A phenylalanine on a strand, followed by two closely spaced prolines and a pair of glycines, marked the site studied here on a bacteriophage minor capsid protein from Weissella bombi. The binder was an antibody Fv. Nothing was measured: the structures were computed, and the effect of each swap was judged from how favorable the modelled interface looked.

Target sequence: MTDKPSIALFPIPGGRTTVQYFNGTKEMDFAWQLMVQEESPQDTAAIMWAIYGALTDENLVLDSTDDSFEFNYMTPNQPELEGEKNNMTVWSLSGTANLTI

Starting design: VH: QVQLQQSRAELARPGASVKMSCKASGYISTNSYVQWVKQRPGQALEWIGYIFPEFGVAKNNQKFKDKATLTADKSSSTAYMQLSSLTSDDSAVYYCARIDFVGEYWGQGTTLTVSS VL: DIVLTQSPAILSVTPGDSVSLSCRASQSIDDNLHWYQQRSHESPRLLITYADIRESGIPSRFSGNGSGTDFTLNINSVETEDFGMYFCQQWYDLPLTFGGGTKLEIK

Computed backbone of the complex, before any changes:
């Protein structure tokens, strides 16, 4: 059975507190990694660069489903090719999300 | 809740290879990945590496680059670690842990004994 | 590699005592230090992330503090289920590393 195109976001090591407020709230960078796989190398690259553009959009808004944080901004790195895995081309994109918690 | 079941204890001879498994059951987030940790008796835990099962991409501790190979079978929700060229220093308990945005879930451990 | 040094190695207490466990890093790791509990013959259990954020389901008697190189895990009014090993782990940089542990044992 051939794998299907997919995209997923993961929490990875490397976050930190960036601002500490007197009331005990914090702004934190949470490190993440996004991975995309597709059969076509050209399609995978195009998908990844479109995602990069969306993540760098200054109007990006992400809502907390449980009100545990407020999203401030996203700082993505440049996409990287991971290679071919399971007959798919895999790209990755890492970065940080700055959240107030 | 996700639960992790690791394969049974292993007894091996020096120079052999073993392949351990870490099977997930229950709800499994597609946004999760698996790490492997070594614990020798009376010693600190050592991080071996982690693998993103959906994508087959692994990050290994350089210390284990020639010792441990991380793989996964996403159809069975099982991560694997193969240890090669076994020595007595490889005798330890090996844990897998699955990490997602909600939490961190540990398997029960697999004991490896390498005896001459 | 970032070295984490835990002290004391063994801490003997009576239930109801309050204790503090130390973890020191060989370089600044900001607040990216996590605490684990491991009871005898069990797998590790994550208690605290980012020095002071208690994980879901962890009793409020556990708390953490610290930043940079010096970190502390506090257990207020130790209960009988709290005896066991405690490890710190840094998630600042690869390879991930653990401290040597502190054994919390009944006096």
């Amino acid at each position: 059975m051939t794998d299907k195109p997919s995209i997923a976001l993961f929490p990875i090591p490397g976050g930190r507190t960036t601002v500490q407020y007197f009331n005990g709230t914090k702004e934190m960078d949470f490190a993440w990694q996004l991975m995309v796989q597709e059969e076509s190398p050209q399609d995978t690259a195009a998908i990844m660069w479109a995602i990069y553009g969306a993540l760098t959009d200054e109007n990006l808004v992400l809502d907390s489903t449980d009100d545990s944080f407020e999203f401030n901004y996203m700082t993505p790195n440049q996409p990287e090719l991971e290679g071919e895995k399971n007959n798919m081309t895999v790209w990755s994109l890492s970065g940080t999300a700055n959240l107030t918690i | 809740q996700v639960q992790l079941q690791q394969s049974r204890a292993e007894l091996a001879r020096p120079g052999a290879s073993v392949k351990m498994s870490c099977k997930a059951s229950g709800y499994i987030s597609t946004n999760s990945y698996v790490q492997w940790v070594k614990q020798r008796p009376g010693q600190a835990l050592e991080w071996i590496g982690y693998i993103f099962p959906e994508f087959g991409v692994a990050k290994n501790n350089q210390k284990f680059k020639d010792k441990a190979t991380l793989t996964a079978d996403k159809s069975s929700s099982t991560a694997y670690m193969q240890l090669s060229s076994l020595t007595s220093d490889d005798s330890a308990v090996y844990y897998c842990a699955r990490i997602d945005f909600v939490g961190e879930y540990w398997g029960q451990g697999t004991t490896l004994t390498v005896s001459s | 590699d970032i070295v984490l040094t835990q002290s004391p190695a063994i801490l003997s207490v009576t239930p109801g005592d309050s204790v503090s466990l130390s973890c020191r890093a060989s370089q600044s790791i900001d607040d990216n230090l996590h605490w684990y509990q491991q009871r005898s013959h069990e797998s590790p259990r994550l208690l605290i992330t980012y020095a002071d954020i208690r994980e879901s389901g962890i009793p409020s008697r556990f708390s953490g503090n610290g930043s940079g190189t010096d970190f502390t895990l506090n257990i207020n009014s130790v209960e009988t289920e709290d005896f066991g090993m405690y490890f710190c782990q840094q998630w600042y940089d690869l390879p991930l590393t653990f401290g040597g542990g502190t054994k919390l044992e009944i006096k």

Numbering runs sequentially along each chain. Binder residues are labelled heavy or light, and all others belong to the target. At the start, heavy Tyr33, Phe52, Phe55 and Phe101 gathered around Phe10, while the light chain followed the Pro13 to Thr17 loop and reached Lys26 and Met28.

The first candidate, heavy F52Y, was predicted to destabilize the complex severely. In CDR-H2, heavy Phe52 had rested against Phe10, Ile12, Gln33 and Met35. Tyrosine hydrogen-bonded to Gln33 but lost Ile12, and neighboring contacts with Pro13, Glu82 and Val90 also disappeared. The hydroxyl probably fitted poorly in this largely nonpolar patch, and a new salt bridge from heavy Lys59 to Glu82 did not compensate. The starting design remained the current lead.

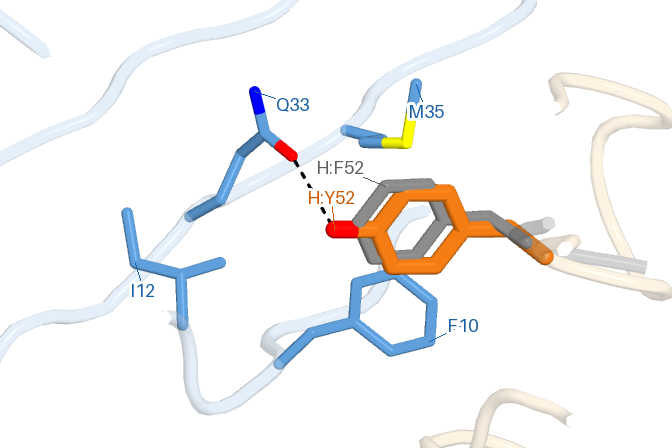
Heavy F52Y, with the old side chain in gray, the new one in orange, and target Phe10, Ile12, Gln33 and Met35 in blue. The close-ups each come from a single predicted structure, whose polar contacts are dashed; only those that persist from model to model count as bonds in the text.

Light Y92V was predicted to stabilize the complex and became the current lead. Both the tyrosine and the valine at this CDR-L3 position only grazed Gly14, so the contacts did not explain the gain.

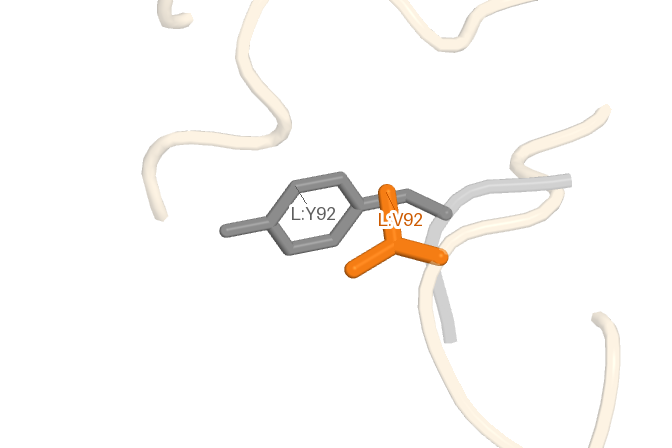
Light Y92V, with no target residue near enough to be drawn.

With heavy F101W, predicted stability was essentially unchanged. This CDR-H3 ring lay along Leu9, Phe10 and Pro11, and tryptophan kept all three while adding a hydrogen bond to the Leu9 backbone. Light Asn32 and Tyr50, however, lost hydrogen bonds to the Gly14 backbone, perhaps offsetting the addition. Phenylalanine stayed.

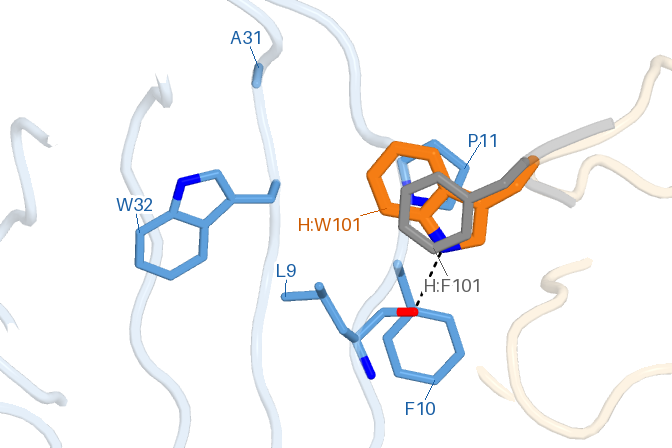
Heavy F101W beside target Leu9, Phe10, Pro11, Ala31 and Trp32.

Light D31G was predicted to destabilize the complex and was dropped. The CDR-L1 aspartate had touched Arg16 and Thr17, hydrogen-bonding to both the side chain and the backbone of the threonine. Glycine made no lasting contact, and nearby light-chain contacts with Gly14 and Gly15 went too. The aspartate seemed to help anchor the whole target loop.

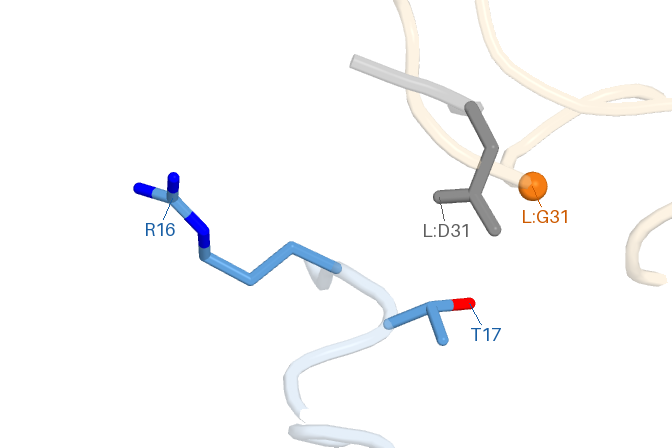
Light D31G with target Arg16 and Thr17.

For heavy F52L, the prediction was a large destabilization, and the current lead stood. Leucine still reached Phe10 and Met35 but not Gln33, and the surrounding contacts with Pro13, Glu82 and Val90 were lost, as they had been with tyrosine. Being nonpolar was apparently not enough: the flat ring may have supported its neighbors in a way that a branched side chain could not.

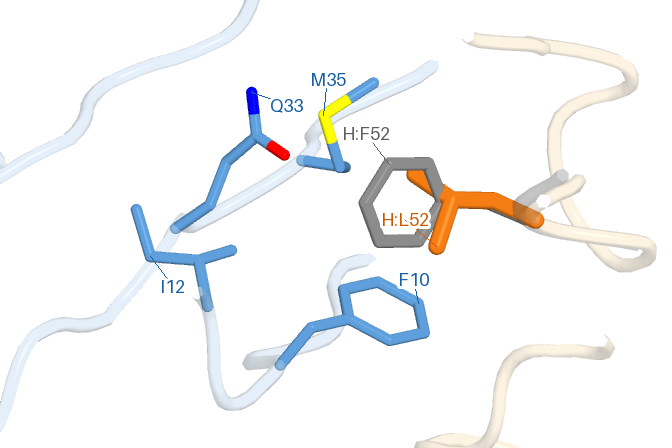
Heavy F52L among target Phe10, Ile12, Gln33 and Met35.

Heavy E54D was predicted to stabilize the complex, and it joined light Y92V in the current lead. This CDR-H2 residue kept its backbone hydrogen bond to Gln37 but traded a hydrogen bond to Ser6 for contact with Pro5. Heavy Phe55 also reached Pro5, and heavy Lys74, in the framework, exchanged a salt bridge to Asp3 for contact with Lys4. With the charge unchanged, the shorter side chain plausibly let the target's N-terminal segment settle closer.

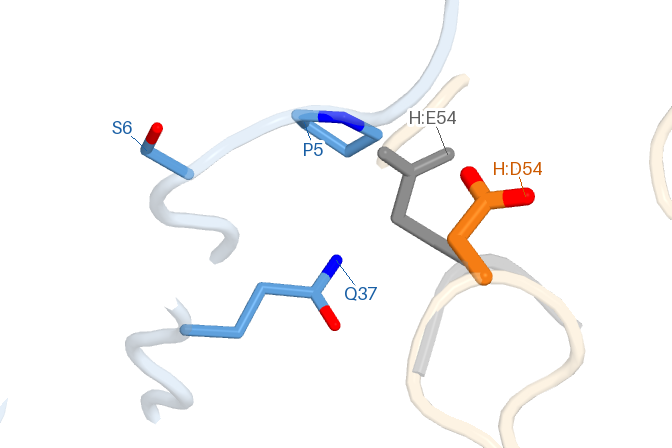
Heavy E54D near target Pro5, Ser6 and Gln37.

On this new background, heavy F52Y was predicted to destabilize the complex and was not kept. Phenylalanine had been touching Phe10 and Met35, whereas tyrosine turned from Met35 to Gln33, forming its hydrogen bond there. Heavy Tyr50 again lost Pro13. The polar bond appeared to come at the expense of nonpolar packing.

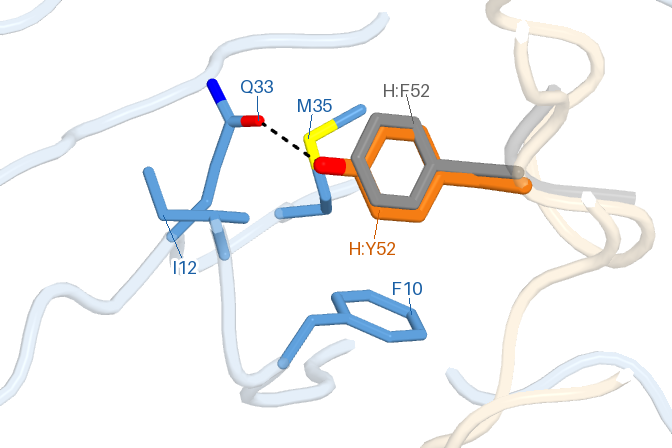
Heavy F52Y with target Phe10, Ile12, Gln33 and Met35.

The heavy Y33L candidate was predicted to destabilize the complex greatly, and was discarded. In CDR-H1, tyrosine had pressed against Phe10 and Pro11 and hydrogen-bonded to the Pro11 backbone. Leucine, shorter and unable to form that bond, scarcely reached either residue, and contacts elsewhere with Val90 and Lys4 fell away. Because ring and hydroxyl went together, this swap could not show which mattered more.

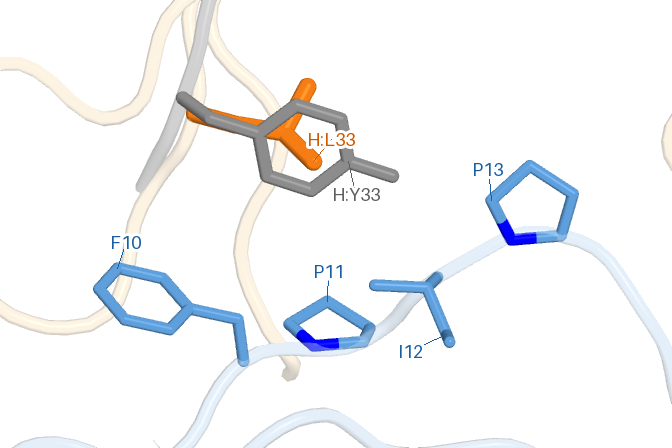
Heavy Y33L alongside target Phe10, Pro11, Ile12 and Pro13.

Heavy N31S made no appreciable difference to predicted stability. Serine preserved the hydrogen bond from this CDR-H1 position to the Leu9 backbone, though not the asparagine's packing against that residue. The packing therefore seemed dispensable, with either small polar side chain able to meet the strand. The current lead kept asparagine.

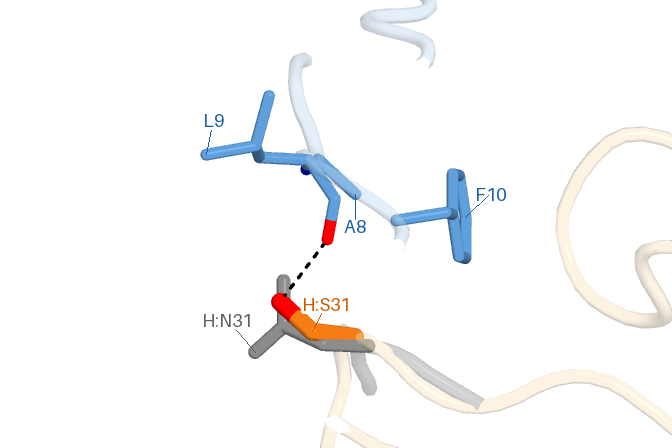
Heavy N31S next to target Ala8, Leu9 and Phe10.

Heavy V57R was predicted to destabilize the complex, so valine stayed in CDR-H2. Both side chains contacted Met35 and Glu82, but arginine formed no salt bridge with the glutamate, and heavy Phe55 lost Val90. A long, charged residue may have disturbed the nonpolar cluster without offering anything in return.

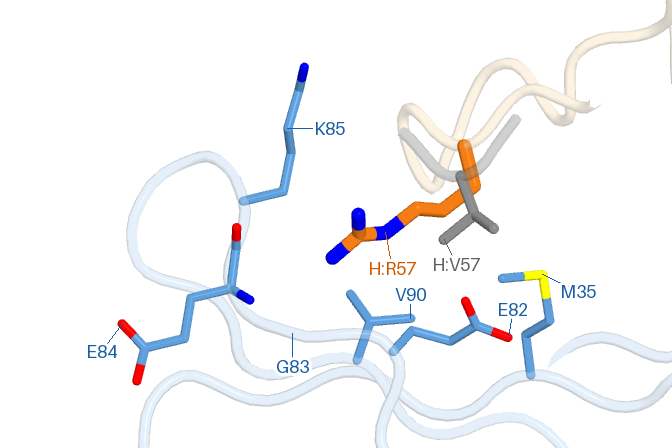
Heavy V57R with target Met35, Glu82, Lys85 and Val90.

A destabilized complex was also the prediction for light Y50H, which was set aside. The CDR-L2 tyrosine had covered Gly15, Arg16 and Met28, while histidine only brushed Met28. Light Ile53 lost Met28 as well, and light Asp31 gave up some of its hold on Thr17 as it gained a salt bridge to Lys26. The smaller, more polar ring probably could not span the gap between the loop and the methionine.

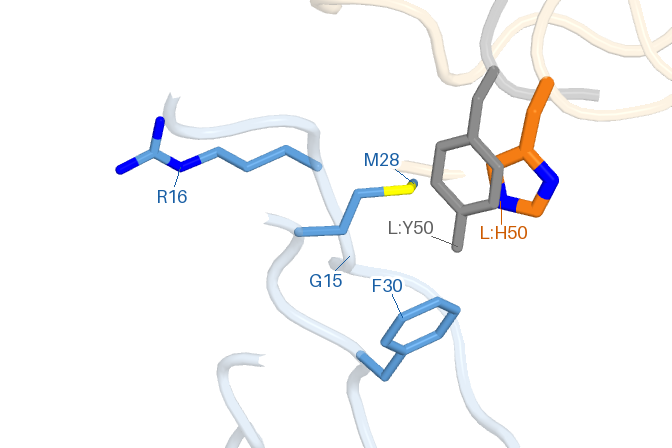
Light Y50H facing target Gly15, Arg16, Met28 and Phe30.

Light N32Y was predicted to stabilize the complex and was added to the current lead. Asparagine at this CDR-L1 position had offered a hydrogen bond to the Gly15 backbone. Tyrosine lay across Gly14, Gly15, Arg16 and Met28 and hydrogen-bonded to the backbones of Arg16 and Asp29. Light Asp30 took over the Thr17 backbone bond from light Asp31, which now touched Lys26, although heavy-chain contacts with Ile7 and Pro13 were lost. Glycines leave the main chain exposed, so the ring likely found a flat surface there and tied the loop to the neighboring strand.

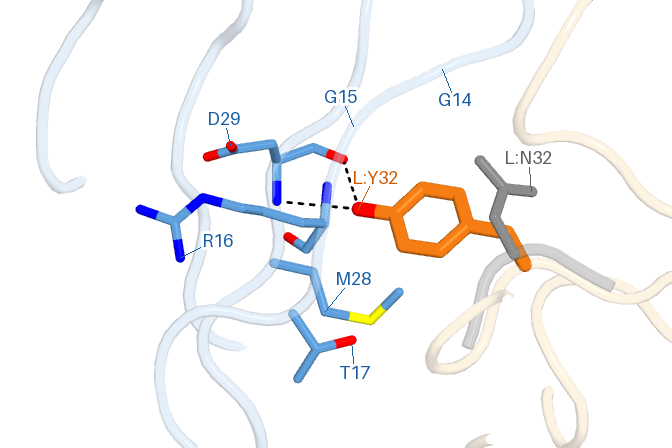
Light N32Y with target Gly14, Gly15, Arg16, Thr17, Met28 and Asp29.

With light Tyr32 in place, heavy F52Y was predicted to destabilize the complex sharply and was rejected. Tyrosine once more bonded to Gln33 and lost Ile12, and this time the binder shifted on the target. Heavy Tyr33 came off Phe10, and heavy Asp54 and Phe55 left Pro5. A salt bridge to Glu82 and a contact with Phe30 appeared, but the hydroxyl still seemed incompatible with the fit around Phe10.

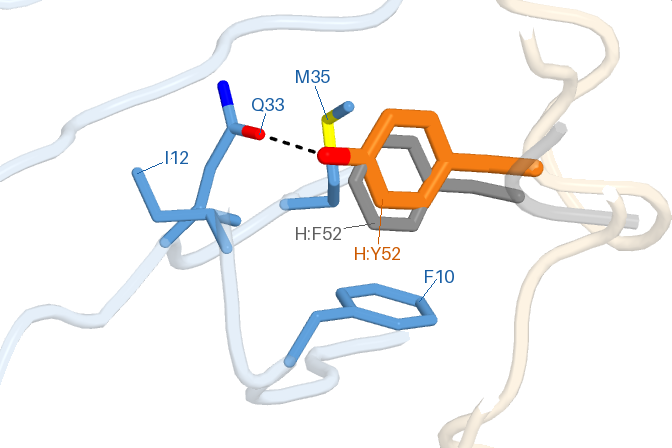
Heavy F52Y against target Phe10, Ile12, Gln33 and Met35.

Heavy Y33F brought a large predicted destabilization, leaving the current lead as it was. Tyrosine had contacted Phe10, Pro11 and Ile12. Without the hydroxyl, the Pro11 backbone bond vanished and the ring only skimmed Phe10 and Pro11, while light-chain contacts with Gly14, Lys26 and Met28 were also lost. Taken with the leucine result, this suggested that the hydrogen bond held the ring in place.

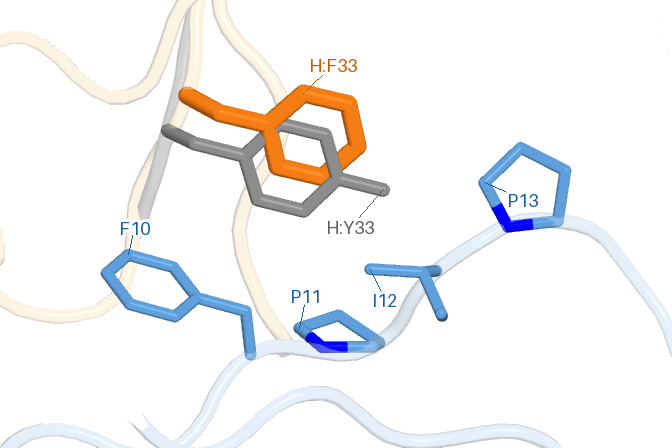
Heavy Y33F beside target Phe10, Pro11, Ile12 and Pro13.

Retried on the current lead, heavy F101W was predicted to leave stability about the same, and it was not adopted. Tryptophan again matched the contacts with Leu9, Phe10 and Pro11 and bonded to the Leu9 backbone. No other contacts were lost this time, so the extra bond itself appeared to be worth little.

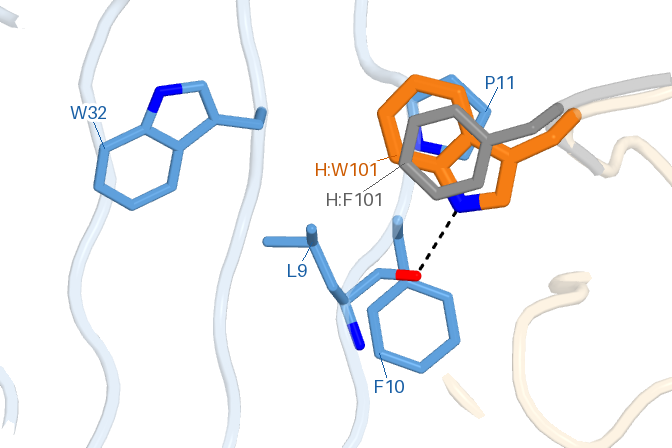
Heavy F101W with target Leu9, Phe10, Pro11 and Trp32.

Heavy F101R was predicted to destabilize the complex drastically, and phenylalanine was retained. The candidate could not be placed reliably on the target, so no new contacts could be read. A flexible, charged side chain presumably made a poor partner for the nonpolar Leu9, Phe10 and Pro11, which had accepted either aromatic ring.

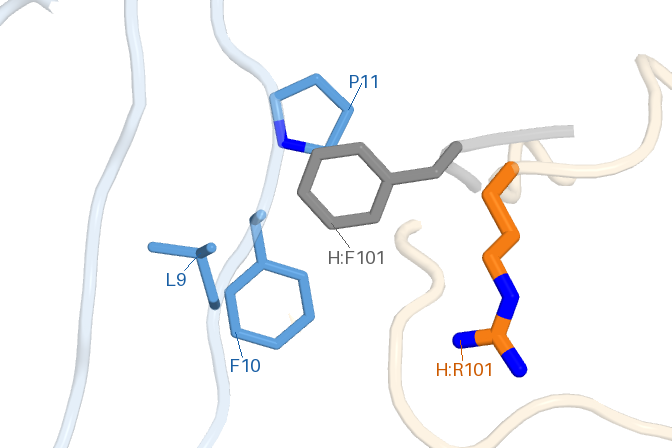
Heavy F101R near target Leu9, Phe10 and Pro11.

The best design overall carried heavy E54D, light N32Y and light Y92V. It was predicted to form a much more stable complex than the starting design, with a confidently modelled interface.

Final design: VH: QVQLQQSRAELARPGASVKMSCKASGYISTNSYVQWVKQRPGQALEWIGYIFPDFGVAKNNQKFKDKATLTADKSSSTAYMQLSSLTSDDSAVYYCARIDFVGEYWGQGTTLTVSS VL: DIVLTQSPAILSVTPGDSVSLSCRASQSIDDYLHWYQQRSHESPRLLITYADIRESGIPSRFSGNGSGTDFTLNINSVETEDFGMYFCQQWVDLPLTFGGGTKLEIK

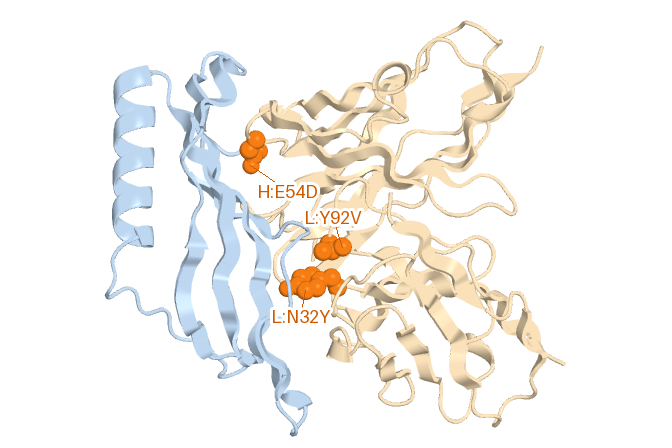
The whole final complex, with the target in pale blue, the binder in pale orange and the side chains changed from the start as orange spheres.

Around Phe10 and Pro11, the predictions favored aromatic side chains with specific chemistry: tyrosine at heavy 33 for its backbone bond, phenylalanine at heavy 52, and phenylalanine or tryptophan at heavy 101. Heavy Phe55 and light Trp91 also made broad contacts, but were never varied. Along the glycine loop and Met28, the predictions favored tyrosines at light 32 and 50, with aspartate at light 31 to meet Thr17 and Lys26. At the edges they preferred compact residues, namely aspartate at heavy 54 and valine at heavy 57 and light 92, while heavy 31 accepted asparagine or serine. They argued against adding a hydroxyl at heavy 52 or removing it at heavy 33, against leucine at either position, against arginine at heavy 57 or 101, and against shrinking light 31 or 50.